User: The target is a biotin/lipoyl-containing protein from Ralstonia solanacearum: MALQQPFYLLERSWVRTNKRSSEQSNQVQMAETGNLAHLPAPMQGTVISVPVRVGQVVAKGETVAVIEAMKMECSVPAECSGTVRAIHVNAGNTVRSGQLVAEIDVG

The starting design is an 86-residue minibinder: SDIDEVVERFLEILERDEGLSPYDAMQLFFQLVFENADRLSEEDMKKLFEKAIEYIKRSGSISEAQISIYERLFKKLIKRIIEENS

Where do the two meet?

Expert: All structures and outcomes here are computed predictions, not measurements, and real binding may differ. The binder mainly uses helices 2 and 4, covering a nonpolar target patch formed by P42, M43, M70, M72 and C74. Binder Y23 lies against target T33, P40, S97 and G98, while binder Q27, Y70 and K76 hydrogen-bond to the target backbone at Q44, P42 and E73, respectively.

User: What does V6I do in binder helix 1?

Expert: It is predicted to be neutral, so it is not kept. V6 has no steady target contact, whereas the larger isoleucine reaches target P6, Y8 and L9. The pose shifts, with binder L20 meeting target V15 and binder L28 leaving target L10, so gains and losses may offset each other.

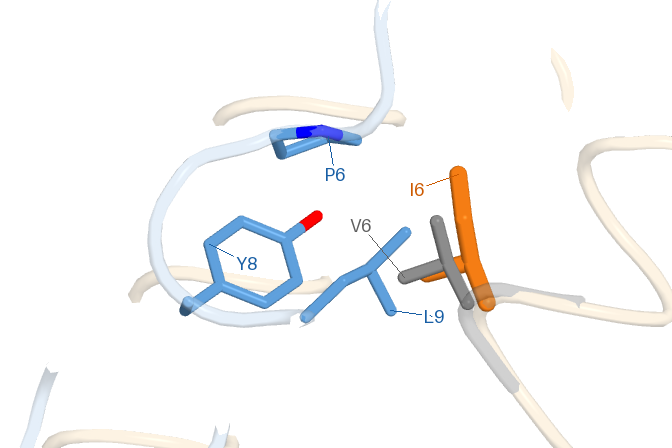
V6I near target P6, Y8 and L9, with the old binder laid onto the new pose, the old side chain gray, the new one orange and target residues blue. The close-ups each come from a single predicted structure, whose polar contacts are dashed; only those that persist from model to model count as bonds in the text.

User: And L77K, in helix 4?

Expert: That design ranks lower, and L77 stays. Both side chains rest on target M72, but the pose shifts: binder L73 loses target P42, although binder Q66 gains a hydrogen bond to target E79. A charged lysine probably suits the nonpolar methionine less well than leucine does.

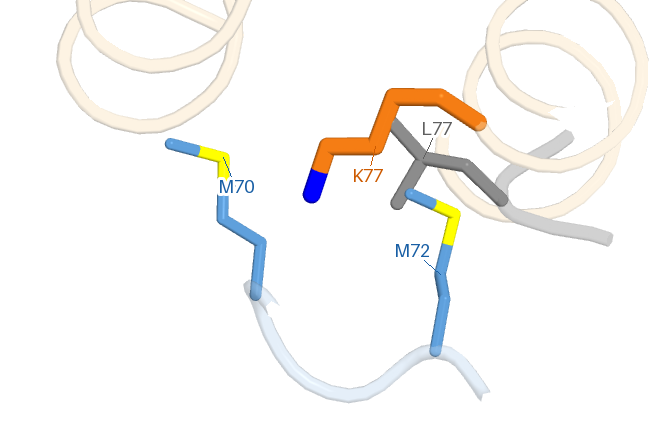
L77K beside target M70 and M72.

User: How does L32V fare in helix 2?

Expert: The ranking is about the same, and the edit is dropped. Neither side chain touches the target consistently, which may be why shortening it matters little.

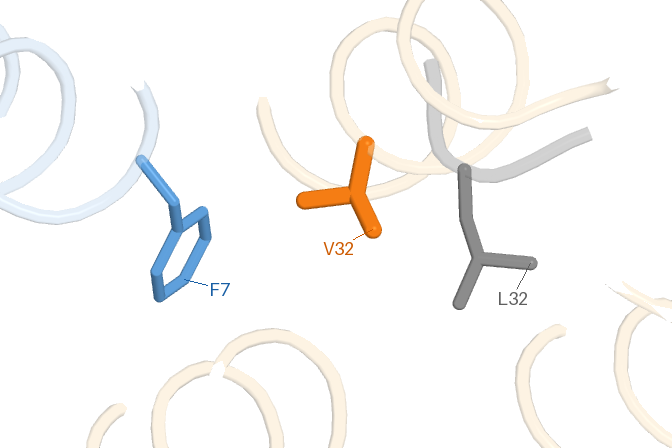
L32V with target F7.

User: What about Q31E, in the same helix?

Expert: The predicted effect is neutral, so the starting design remains the best design so far. Glutamate adds a negative charge but has nearly the shape of glutamine, and both lie against target M70.

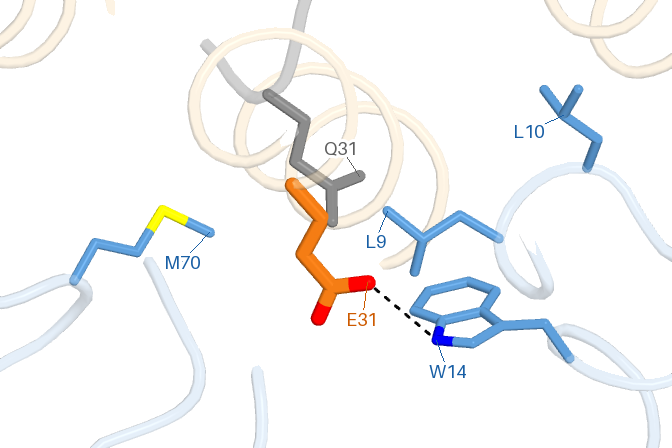
Q31E with target L9, L10, W14 and M70.

User: What happens with Q66N+I69N, in helix 4?

Expert: This is a better predicted binder and becomes the best design so far. Q66 only grazes target P40 and E79, while the shorter N66 sits against P40 and hydrogen-bonds to E79. I69 rests on target P42 and P77; N69 gives up P42, keeps P77 and hydrogen-bonds to the backbone of target S75. Short amides seem to fit these polar partners, but the pose also shifts, and neither edit can be credited alone.

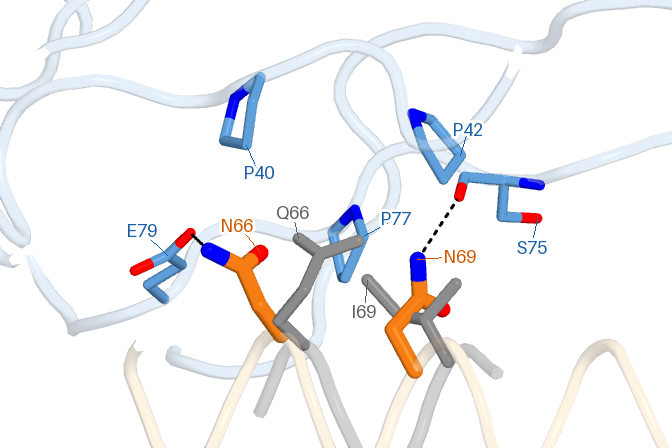
Q66N+I69N with target P40, P42, S75, P77 and E79.

User: From there, what does Q27L do in helix 2?

Expert: It is predicted to be deleterious, so Q27 stays. Glutamine both touches target Q44 and hydrogen-bonds to its backbone. Leucine keeps the contact, but its side chain cannot form that bond, a likely reason for the decline. Binder Y23 also loses its backbone hydrogen bond to target S97, and binder K76 its contact with target M72.

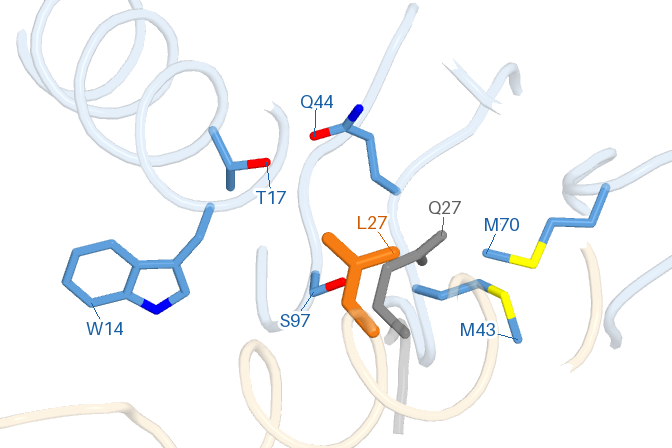
Q27L with target residues including M43, Q44 and S97.

User: How about Y23W, earlier in that helix?

Expert: It ranks about level with the best design so far and is not adopted. Tryptophan covers the same target residues as tyrosine, T33, P40, S97 and G98, and retains the backbone hydrogen bond to S97. This surface appears to accept a larger ring without rewarding it.

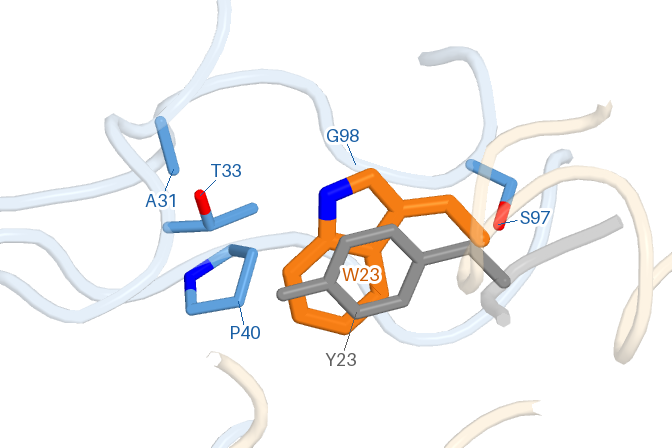
Y23W with target T33, P40, S97 and G98.

User: What does A65V do in helix 4?

Expert: The predicted effect is positive, and it joins Q66N+I69N in the best design so far. Alanine touches only target E79, whereas valine also reaches target K60 and P77. Its two extra carbons plausibly fill space against the proline ring and the nonpolar stems of the charged residues. Elsewhere, binder N66 now lies against target E79, and binder R80 comes close to target K71, a like charge.

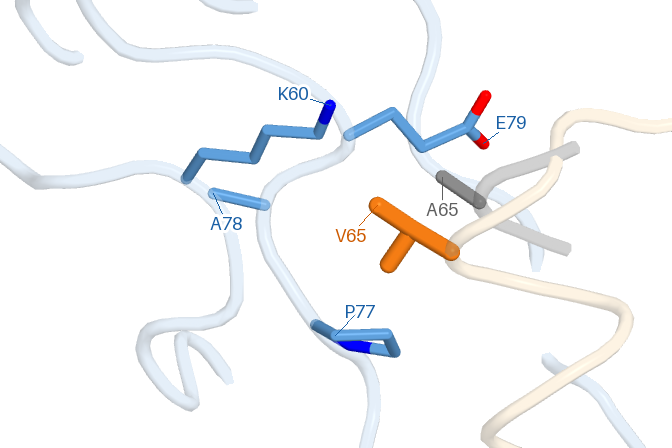
A65V with target K60, P77, A78 and E79.

User: And Q31E+L73I, in helices 2 and 4?

Expert: Together they are predicted to be neutral, and neither is kept. Q31 by now rests on target L10, while E31 only brushes target L10 and Q44. I73 retains leucine's contacts with target P42 and C74 and adds M43. Binder R80 loses a hydrogen bond to the backbone of target K71, so the changes may balance out.

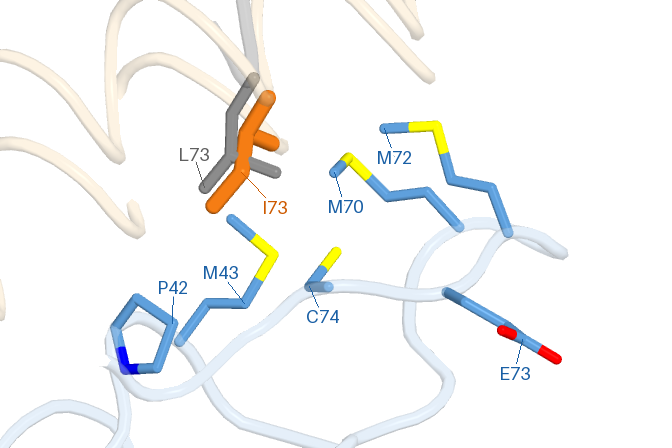
L73I with target residues including P42, M43 and C74.

User: What comes of I67L, in helix 4?

Expert: The ranking hardly moves, and I67 stays. Neither isomer has a steady target contact, so the swap probably matters little to the interface. Elsewhere, binder R9 picks up target F7, and binder R80 is no longer close to the charge of target K71.

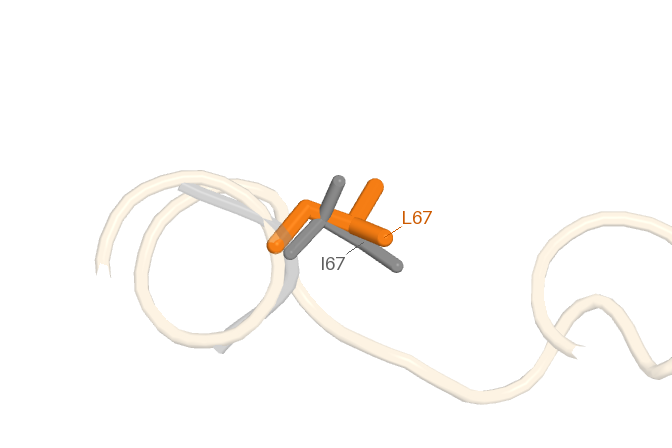
I67L, with no target residue close enough to be drawn.

User: How does F34D fare in helix 2?

Expert: Its predicted effect is neutral, and it is not carried forward. Phenylalanine lies on target M70 and K71, while the small, charged aspartate touches only M70. Binder R80 moves its hydrogen bond from the backbone of target K71 to that of M70 and leaves the lysine's charge. That might compensate for the lost ring, or the ring may simply contribute little.

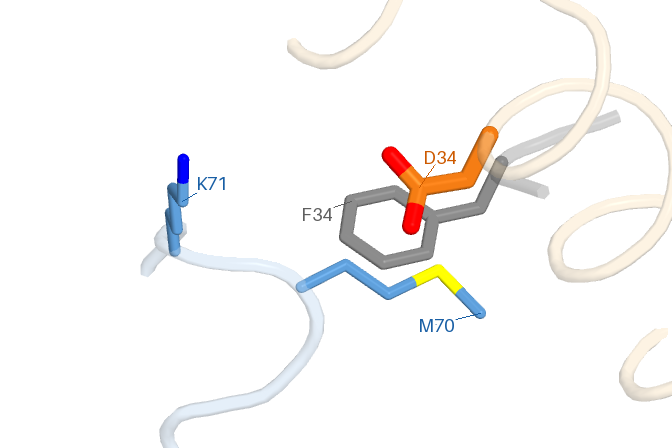
F34D beside target M70 and K71.

User: What about R9E+Y23F, in helices 1 and 2?

Expert: This is neither a better nor a poorer predicted binder, so both edits are dropped. R9 rests on target Y8, while E9 only skims target Y8 and R12. Without the hydroxyl, F23 loses target T33 but still covers P40, S97 and G98, suggesting that the ring supplies most of what is useful there.

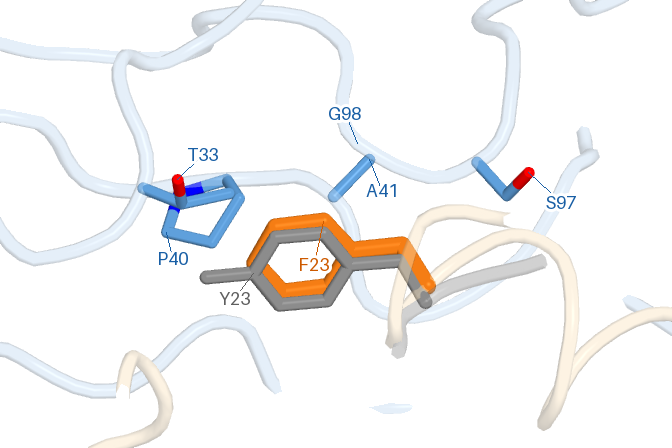
Y23F with target T33, P40, S97 and G98.

User: And R9E alone?

Expert: It also ranks about the same, and R9 stays. In place of arginine's contact with target Y8, glutamate touches target F7 and L9 and hydrogen-bonds to the backbone of Y8 and L9. The contacts do not explain why these extra bonds bring no gain.

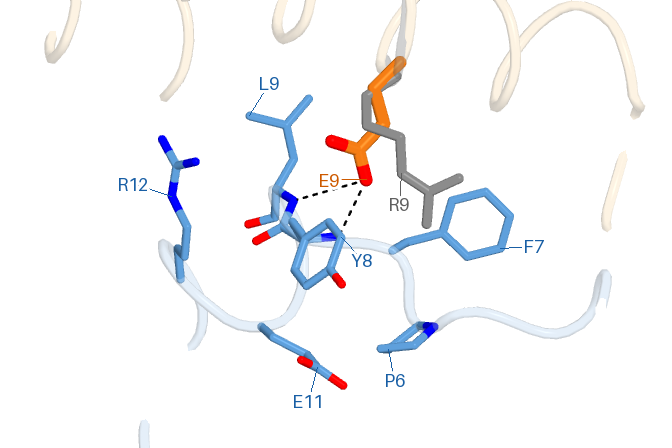
R9E with target residues including F7, Y8 and L9.

User: What does L32V+S68A do, in helices 2 and 4?

Expert: The pair is predicted to be neutral and is not adopted. In the best design so far, L32 touches target F7, and the shorter valine loses that contact. Neither serine nor alanine at binder position 68 engages the target steadily. The lost contact therefore seems dispensable, at least in this combination.

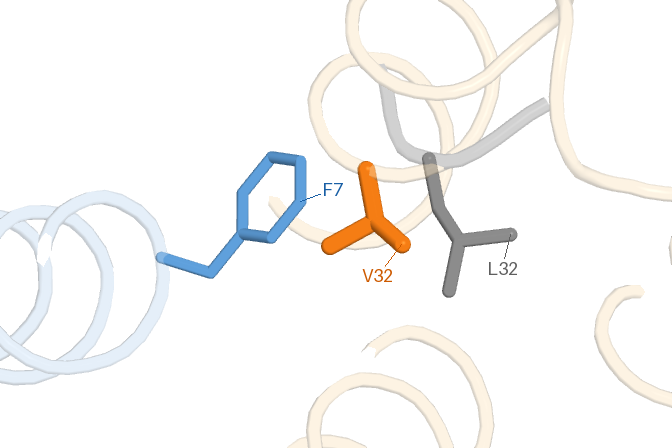
L32V with target F7.

User: How does the trial of Y70I, in helix 4, turn out?

Expert: The predicted effect is negative, so Y70 stays. Tyrosine lies against target P42 and hydrogen-bonds to its backbone, whereas isoleucine makes no steady contact. It has no hydroxyl for the bond and probably lacks the reach for the packing. Binder L32 gains target L10 and binder R80 leaves the charge of target K71, apparently without making up the loss.

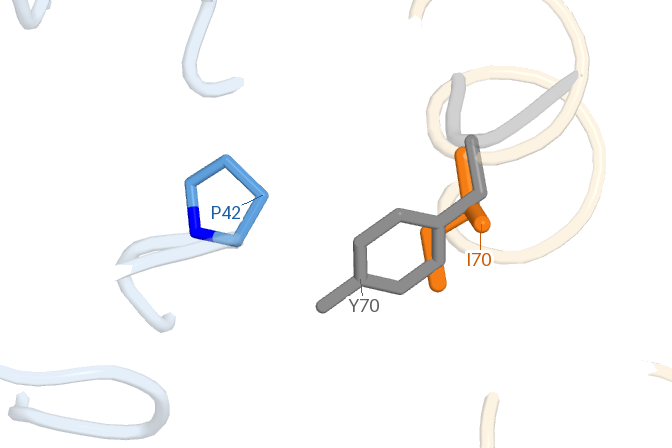
Y70I beside target P42.

User: What about R9E+L73I, in helices 1 and 4?

Expert: The ranking is essentially unchanged, and neither edit is kept. E9 touches target F7 and L10 in place of arginine's Y8, and I73 again adds target M43 to P42 and C74. Glutamate finds different partners in each trial that includes it, which hints at a loosely defined part of the interface.

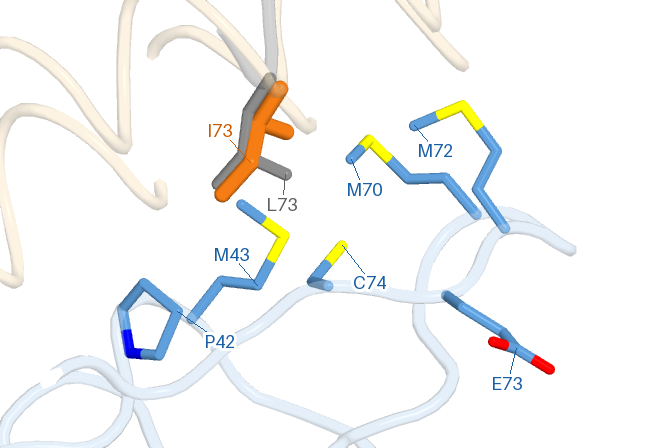
L73I with target residues including P42, M43 and C74.

User: And Q31E+S61E, in helix 2 and the loop before helix 4?

Expert: The predicted effect is neutral, so the best design so far stands. Binder position 31 switches from target L10 to M70. Like serine, E61 touches target T33 and forms a backbone-to-backbone hydrogen bond with G34, and it also rests against that glycine. The bond needs no side chain atoms, which may explain the tolerance.

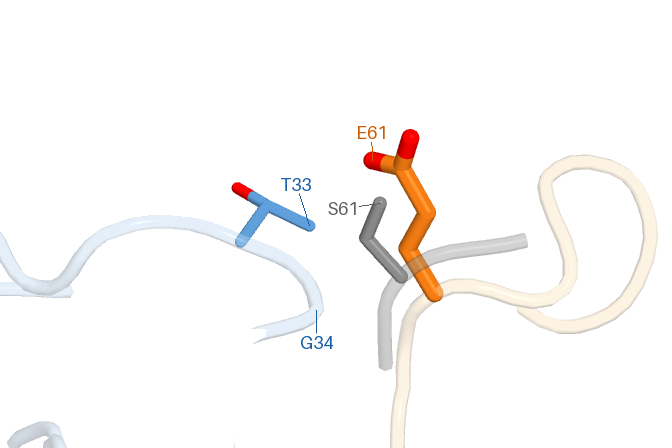
S61E beside target T33 and G34.

User: What does Y23F do by itself?

Expert: It is a comparable predicted binder, and Y23 stays. Phenylalanine again loses target T33 while keeping P40, S97 and G98, and binder L73 gains a contact with target M72. With the edit isolated, the tyrosine hydroxyl looks unnecessary here.

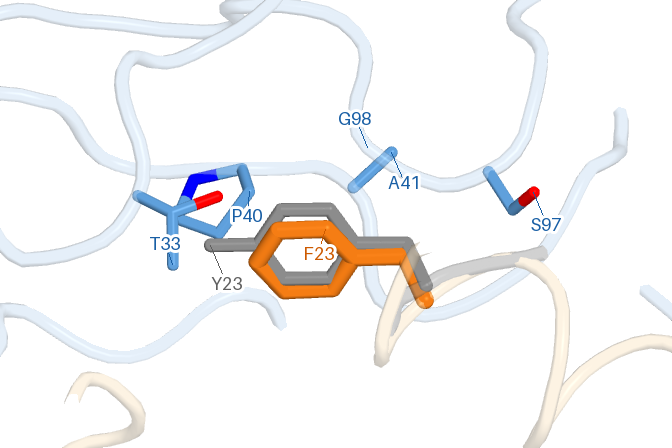
Y23F with target T33, P40, S97 and G98.

User: Which design is best overall?

Expert: The one carrying A65V+Q66N+I69N, which ranks higher than the start and has a confidently predicted interface: SDIDEVVERFLEILERDEGLSPYDAMQLFFQLVFENADRLSEEDMKKLFEKAIEYIKRSGSISEVNISNYERLFKKLIKRIIEENS

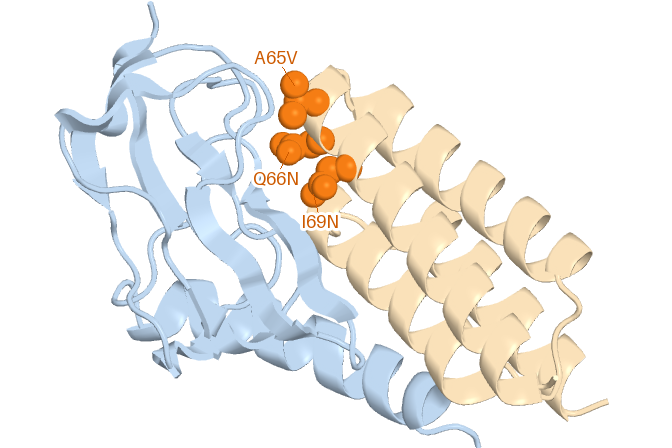
The whole final complex, with the target pale blue, the binder pale orange and the side chains changed by A65V+Q66N+I69N as orange spheres.

User: What does this target want from a binder?

Expert: The predictions favor a helix 4 fitted closely to the target stretch from S75 to E79. That means valine over alanine at binder position 65, reaching target K60 and P77, and short amides at binder positions 66 and 69, bonding to target E79 and the S75 backbone. The two asparagines are supported only as a pair.

They also favor keeping binder Q27 and Y70, which combine packing with hydrogen bonds to the target backbone at Q44 and P42, and nonpolar L77 against target M72. The substitutions to avoid are those predicted to be deleterious: aliphatic side chains that remove those bonds, as in Q27L and Y70I, and a charge against the methionine, as in L77K.

Elsewhere the predictions allow more freedom. Binder position 23 accepts any of the three aromatic side chains tried over target P40, S97 and G98, and position 73 takes leucine or, in the pairs tried, isoleucine against target P42 and C74. The edits tried at binder positions 6, 9, 31, 32, 34, 61, 67 and 68 leave the ranking about level, even where they add contacts.